Target, a DNA-binding helix-turn-helix protein from Levilactobacillus: MIELDLRLIKSRRIELKLTQQDMADYLDMGSKANYSRYESGKYAFDANTIPMLHKVLGIPITKLFTQKVTDSETIASTEEVS

Starting antibody Fv: VH: QVQLQESGPGLVKPSETLSLTCTVSGGLEQWWLQAWGWIRQPPGKGLEWIGSISAEGITEYNPSLKSRVTISVDTSKNQFSLKMNSMTAADTAVYYCARVKPSRAALLGRPFASAFDYWGQGTLVTVSS VL: QSALTQPPSVSGAPGQRVAISCTGSSANIGGGNKVHWYQQLPRTAPKLLIYGNDKRPSGVPDRFSGSQSGTSASLVITGLQPEDEADYFCQSGDSSLNAAVFGTGTKVTVL

A model of the two together, with the target as the first chain:
């Protein structure tokens, strides 16, 4: 399964020195607490948010996703970081 | 932190063209999110939006001024500019440059709906013979 | 061009609460455009005070708050202080004009 790469999203936000409130403002999510639930993986970003993540973070759309890996690769790709 | 600084003449003769430049420092790491605006304030009066420009050079203008206003950007110099032709005494005002605060509206192509989060100190332009 | 309507002036004693209205139309505030507020101290540039209806930028005291309902918005200052004496402007996008529109301005006087 192809999913958003939440680790990349978080690391790019930090690299750009954007706060979670900044992201909430760009994505019209109200508060940093709400954005935080998406970045941590508690909530899934909507498909309509993907173009905005691309624009805000400067990440090519093709790089925003990971592919769900086979059993031999599961350990390296299934860990999430907040 | 973002800083903006207006430069240009303080006196313009009637019918001539005003030319102002705004130099931007700081906050340029997200250049693709940047947009800037020009706002003016006649002495003792309120604020009037003149227009805005994105880093890619896409412009928006106040419909009442559009026929005589040109805003341009030079990202290599961190500058954007205002030209307003056919100046009259009614155009005497303090002219401010400002940064458009990034927002969902701005990303969807409606930066006119966004706030202006950083302002220059303003420059008085007097139109007088 | 239409402006957003504000009262010309409001006043209060130190420590009191004042409220400033900003009235628009369905083309701007009533159409879902967010409202922003600016404080302009005498002979200075405007400073962003509230954005997105109710959010404070860093460094703005929490005695300033904003709200929006219908075609109108409100800025409330609690615990009024002498340094709050300034002009206050609201701003919204206007979808019929594709333009930013400012309010008419409100002078706050501290008695």
């Amino acid at each position: 399964m192809i999913e958003l790469d939440l680790r990349l999203i978080k690391s790019r936000r930090i690299e750009l020195k954007l706060t979670q409130q900044d992201m909430a403002d760009y994505l019209d999510m109200g508060s940093k607490a709400n954005y935080s639930r998406y970045e941590s993986g508690k909530y899934a970003f909507d498909a309509n948010t993907i173009p905005m993540l691309h624009k805000v973070l400067g990440i090519p759309i093709t790089k925003l996703f990971t592919q769900k890996v086979t059993d031999s690769e599961t350990i390296a790709s299934t860990e999430e970081v907040s | 932190q973002v800083q903006l600084q207006e430069s240009g003449p303080g006196l313009v003769k009637p019918s001539e063209t005003l030319s102002l430049t705004c130099t931007v420092s700081g906050g340029l790491e997200q250049w693709w999110l940047q947009a800037w605006g020009w706002i003016r304030q006649p002495p003792g009066k309120g604020l009037e939006w003149i227009g805005s420009i994105s880093a890619e050079g896409i412009t928006e203008y106040n419909p009442s001024l559009k026929s005589r206003v040109t805003i341009s950007v030079d990202t290599s110099k961190n500058q954007f500019s205002l030209k307003m032709n056919s100046m009259t005494a009614a155009d005497t005002a303090v002219y401010y440059c400002a940064r458009v605060k990034p927002s969902r509206a701005a990303l969807l192509g409606r930066p006119f709906a966004s706030a202006f989060d950083y302002w220059g100190q303003g420059t008085l332009v007097t139109v007088s013979s | 061009q239409s402006a957003l309507t504000q009262p010309p002036s409001v006043s209060g004693a130190p420590g009191q609460r004042v409220a400033i209205s900003c009235t628009g139309s369905s083309a701007n505030i009533g159409g879902g455009n967010k409202v922003h507020w600016y404080q302009q101290l005498p002979r200075t540039a405007p400073k962003l005070l509230i954005y997105g209806n109710d959010k404070r930028p860093s460094g703005v005291p929490d005695r300033f708050s904003g709200s929006q309902s219908g075609t109108s918005a409100s800025l409330v200052i609690t615990g009024l202080q002498p340094e709050d004496e300034a002009d206050y402007f609201c701003q919204s996008g206007d979808s019929s004009l594709n333009a930013a529109v400012f309010g008419t301005g409100t002078k706050v006087t501290v008695l």

The site comprises helical residues R12, E15, L16, Q21, D22, D25, Y26, M52, K55, V56 and L57, and loop residues K17, L18, D28, G30 and G58. Target residues have no prefix, while H: and L: mark the antibody's heavy and light chains, each numbered sequentially. All structures and outcomes here come from calculation, not experiment.

H:A115, in CDR-H3, makes no lasting contact with the target. Does H:A115G matter?

Result: Predicted affinity is higher, and the substitution is kept. Glycine makes no lasting contact either, but H:R104 gains a backbone-to-backbone hydrogen bond with D25, perhaps because the loop can settle differently.

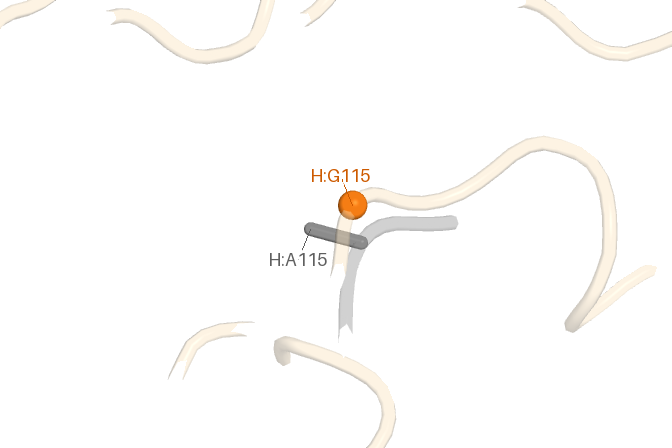
H:A115G, with no target residue near enough to draw; close-ups show old side chains in gray, new ones in orange and target residues in blue. The close-ups each come from a single predicted structure, whose polar contacts are dashed; only those that persist from model to model count as bonds in the text.

H:S103, in CDR-H3, only grazes D25 and Y26. What does H:S103E do?

Result: The calculation disfavors this variant. Glutamate rests against D25 and H:Q30 reaches L18, but H:W32 loses its hydrogen bond to the V56 backbone. Placing two acids together probably costs more than the added contact returns.

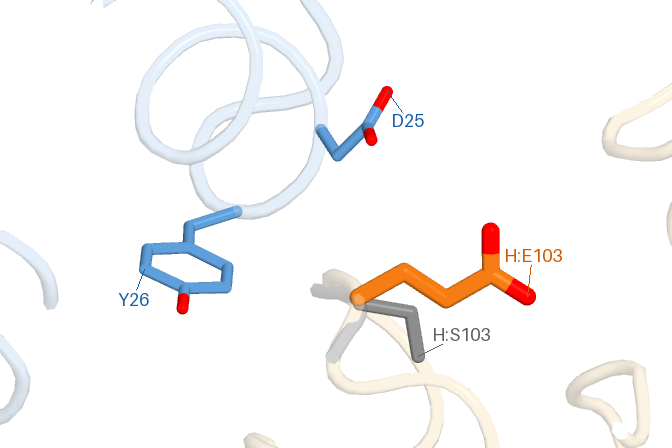
H:S103E beside D25 and Y26.

H:Q34, in CDR-H1, has no stable target contact, while H:R104, in CDR-H3, bonds backbone to backbone with D25 and touches D28. How do H:Q34R and H:R104K fare together?

Result: Predicted affinity is higher, and both are carried forward. H:R34 hydrogen-bonds to Y26, and H:K104 keeps arginine's contacts while adding M52. H:E29 now touches L16, H:Q30 shifts toward L18 and the K17 backbone, and H:W32 loses its bonds to the K55 and V56 backbones. This variant alone cannot assign the gain to either substitution.

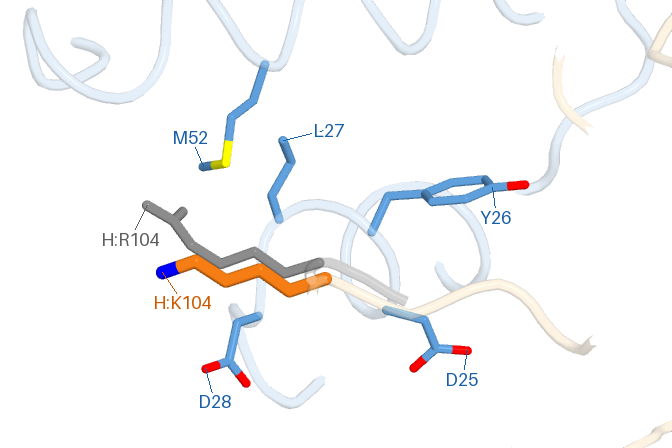
H:R104K with D25, Y26, L27, D28 and M52.

H:L107, in CDR-H3, nestles among Y26, M52, K55 and V56. What follows from H:L107D?

Result: Predicted affinity is much lower. Aspartate holds no contact, and H:K104 lets go of D25 and D28, although new interactions appear, including a salt bridge from H:K101 to D22. A short, charged side chain is probably too costly to bury in this largely nonpolar patch.

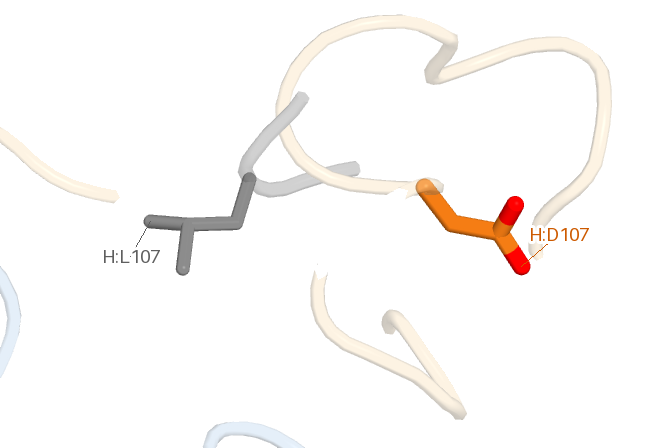
H:L107D, with the old binder laid onto the new pose and no target residue near enough to draw.

H:R34 hydrogen-bonds to Y26 in the best design so far. How does H:R34M compare?

Result: It is strongly disfavored by the calculation. Methionine only brushes Y26. H:E29 leaves L16 and H:Q30 loses its bond to K17, although H:W32 regains its backbone bonds. Arginine may therefore help position CDR-H1 as a whole.

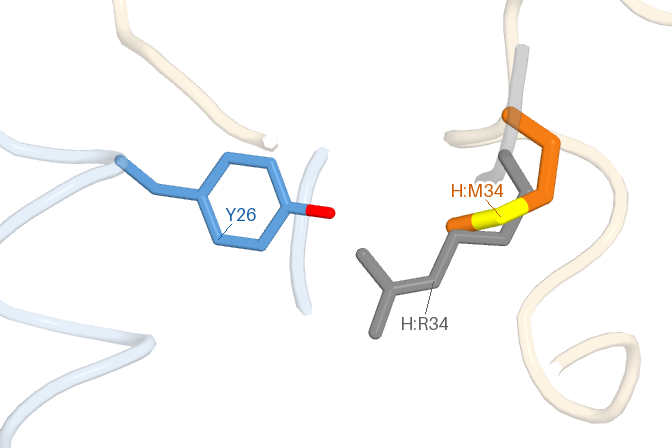
H:R34M beside Y26.

H:Q30, in CDR-H1, hydrogen-bonds to the L16 and K17 backbones and touches L18, while H:K104 meets D25, D28 and M52. What comes of pairing H:Q30D with H:K104R?

Result: Predicted affinity is about the same, and neither is kept. H:D30 retains only L18, H:R104 gives up M52, and H:R34 loses its bond to Y26. The contacts do not explain why these losses cost so little.

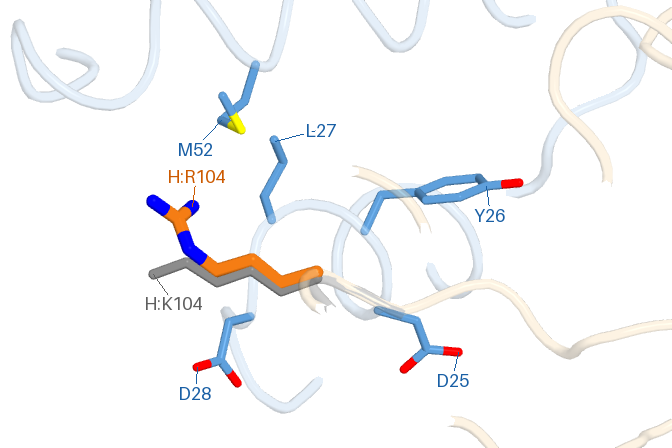
H:K104R with D25, Y26, L27, D28 and M52.

H:L33, in CDR-H1, lies against L18, Y26 and V56, and framework residue L:Y51 rests on D25 and hydrogen-bonds to it. What is the effect of H:L33Y with L:Y51R?

Result: The calculation strongly disfavors the pair. H:Y33 gains hydrogen bonds with Y26 and K55 but leaves L18, and L:R51 forms a salt bridge with D25. H:E29 loses L16 and K17, and H:Q30 loses its bond to L16. The larger ring may displace CDR-H1, or arginine may replace tyrosine poorly; the two effects cannot be separated here.

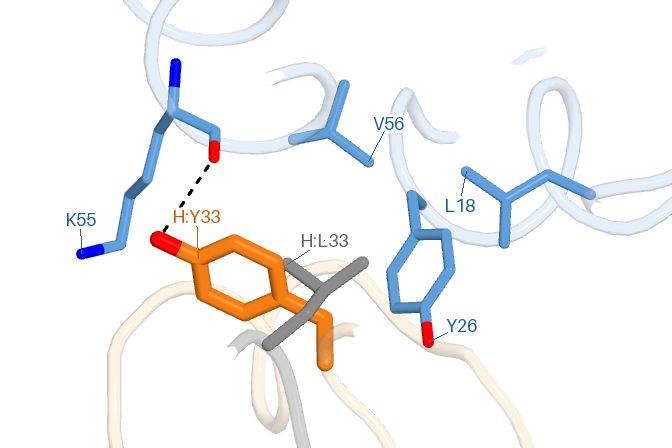
H:L33Y among L18, Y26, K55 and V56.

H:W32, in CDR-H1, leans on L16, L57 and G58. How does H:W32R fare?

Result: This variant is favored by the calculation and becomes the best design so far. Arginine hydrogen-bonds to the K55 and V56 backbones. These bonds, plausibly to exposed carbonyls at the helix end, seem to outweigh both the nearby positive charge of R12 and the loss of the bond between H:R34 and Y26.

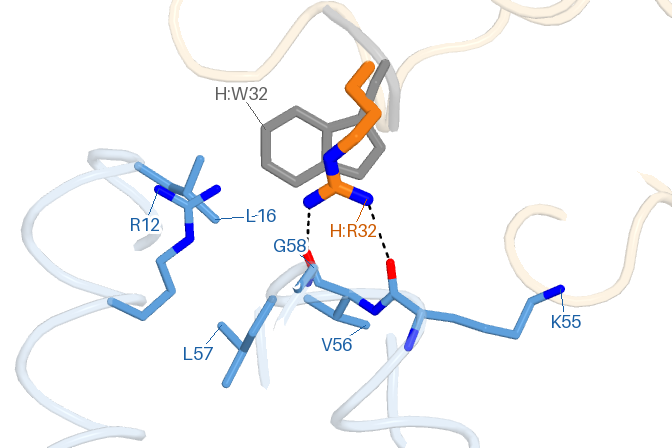
H:W32R with R12, L16, K55, V56, L57 and G58.

H:L107 still sits against Y26, M52, K55 and V56. What happens with H:L107W?

Result: Predicted affinity is lower. Tryptophan touches P51 and M52 and forms hydrogen bonds with Y26 and K55, but gives up leucine's close fit against Y26, K55 and V56. Shape appears to matter here as well as nonpolar character.

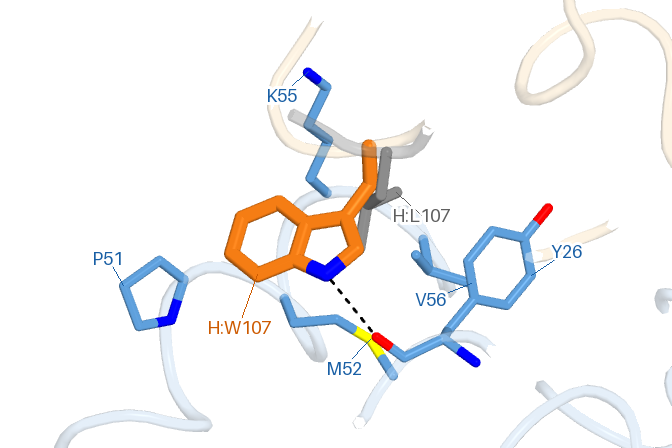
H:L107W with Y26, P51, M52, K55 and V56.

H:K104 bonds to the D25 backbone and touches D28 and M52. What does H:K104R do alone?

Result: The calculation shows no clear preference, so lysine stays. Arginine keeps D25 and D28 and loses only M52. This suggests that H:Q34R supplied most of the earlier paired gain, though position H:32 has changed since then.

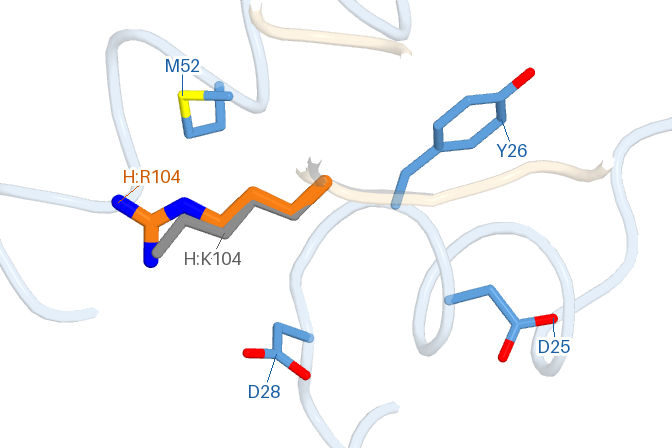
H:K104R beside D25, Y26, D28 and M52.

H:L33 now touches L18 and V56, and H:P102, in CDR-H3, rests against D22 and Y26. How does H:L33I with H:P102G compare?

Result: Predicted affinity is essentially unchanged, and the pair is not adopted. Isoleucine adds contact with Y26, and H:R34 regains its bond there, while glycine only skims D25 and Y26. A gain and a loss may cancel, or both substitutions may be neutral.

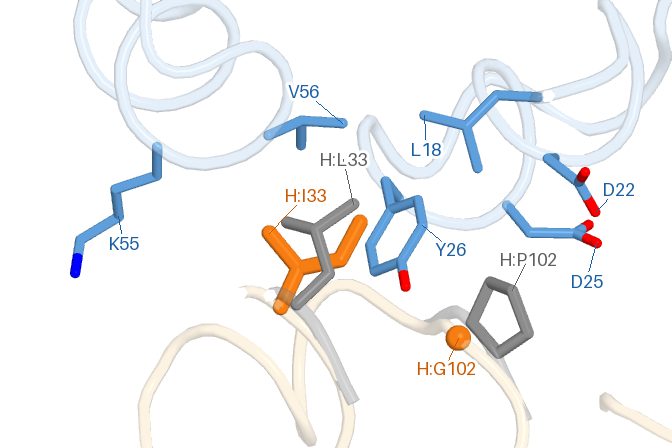
H:L33I and H:P102G with L18, D22, D25, Y26, K55 and V56.

L:Y51 both lies against D25 and hydrogen-bonds to it. What does L:Y51L change?

Result: Predicted affinity is far lower. Leucine makes no lasting contact, L:K34 loses its salt bridge with D28, L:K55 leaves G30, and H:L107 leaves V56. New heavy-chain bonds to Y26 do not compensate, which suggests that tyrosine anchors the light chain on the target.

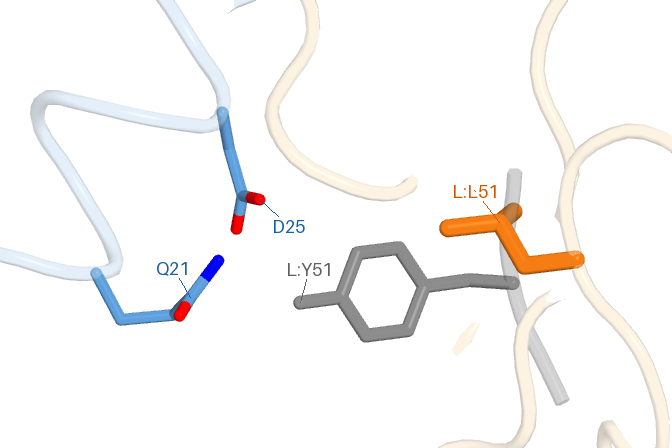
L:Y51L near Q21 and D25.

Starting again from L:Y51 and its hold on D25, what does L:Y51Q give?

Result: This too is strongly disfavored by the calculation. Glutamine does not engage D25, and H:E29 slips off L16, despite the same new bonds to Y26. Since neither leucine nor glutamine serves, the position probably needs tyrosine's combination of reach, ring and hydroxyl.

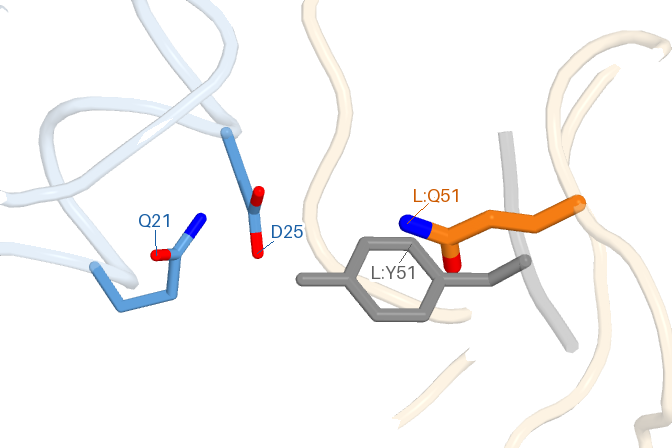
L:Y51Q near Q21 and D25.

H:Q30 hydrogen-bonds to the L16 and K17 backbones and touches L18. How does H:Q30M fare?

Result: The variant has lower predicted affinity. Methionine touches L16 and L18 without those bonds, and H:E29 loses L16 and its salt bridge with K17. The variant containing H:Q30D also lost the backbone bonds at little cost, so the disturbance of H:E29 may be the better explanation.

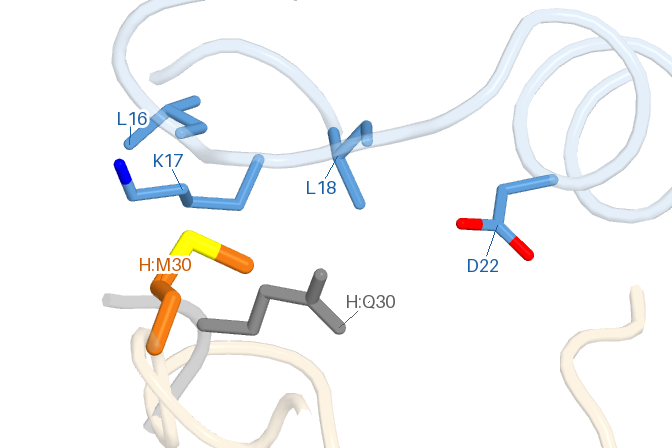
H:Q30M with L16, K17, L18 and D22.

H:P102 meets D22 and Y26, and H:L107 meets Y26, M52, K55 and V56. What follows from H:P102N with H:L107Q?

Result: The pair is disfavored by the calculation. Asparagine hydrogen-bonds to D22 and keeps Y26. Glutamine keeps most of leucine's contacts and bonds to K55 through its backbone, but loses V56, while H:K104 leaves M52. A polar group in the nonpolar patch is a plausible cause, though losing proline's rigidity could also contribute.

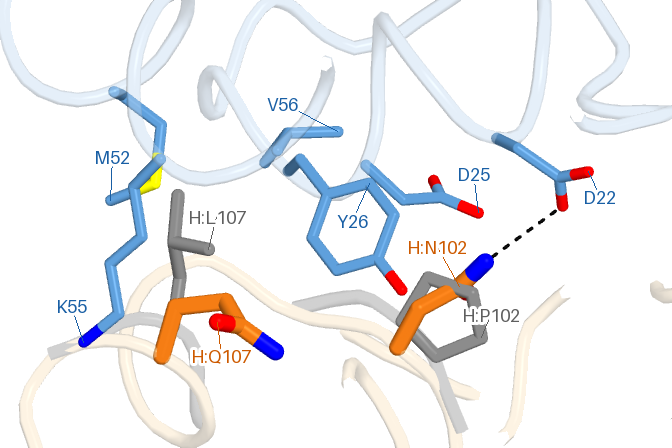
H:L107Q and H:P102N with D22, D25, Y26, M52, K55 and V56.

The best design overall carries H:W32R, H:Q34R, H:R104K and H:A115G. Its predicted affinity is much higher than that of the start, and its interface is modelled with confidence.

Final sequence: VH: QVQLQESGPGLVKPSETLSLTCTVSGGLEQWRLRAWGWIRQPPGKGLEWIGSISAEGITEYNPSLKSRVTISVDTSKNQFSLKMNSMTAADTAVYYCARVKPSKAALLGRPFASGFDYWGQGTLVTVSS VL: QSALTQPPSVSGAPGQRVAISCTGSSANIGGGNKVHWYQQLPRTAPKLLIYGNDKRPSGVPDRFSGSQSGTSASLVITGLQPEDEADYFCQSGDSSLNAAVFGTGTKVTVL

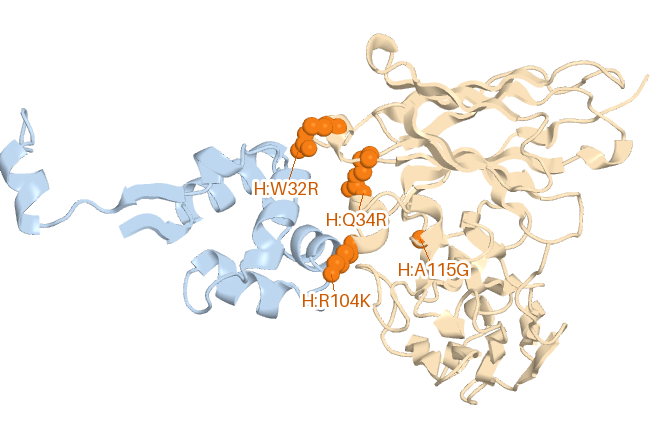
The final complex, with the target in pale blue, the binder in pale orange and side chains that differ from the start as orange spheres.

Against this target, the predictions favor leucine at H:107 for the patch formed by Y26, M52, K55 and V56, and tyrosine at L:51 for D25. In CDR-H1 they favor arginine at H:32, bonded to the K55 and V56 backbones, and arginine at H:34, although its bond to Y26 is absent from the final model. A polar residue at H:30 suits the stretch from L16 to L18, where H:E29 pairs with K17. H:K101 and L:K34 supply positive charge opposite D25 and D28. Lysine and arginine serve about equally at H:104, and glycine is preferred to alanine at H:115, away from the contact surface.

The predictions disfavor an acid at H:103 beside D25, an acidic or bulky aromatic residue at H:107, methionine at H:30 or H:34, and leucine or glutamine at L:51. Several disfavored variants gain hydrogen bonds or salt bridges, so each new contact should be weighed against those it displaces.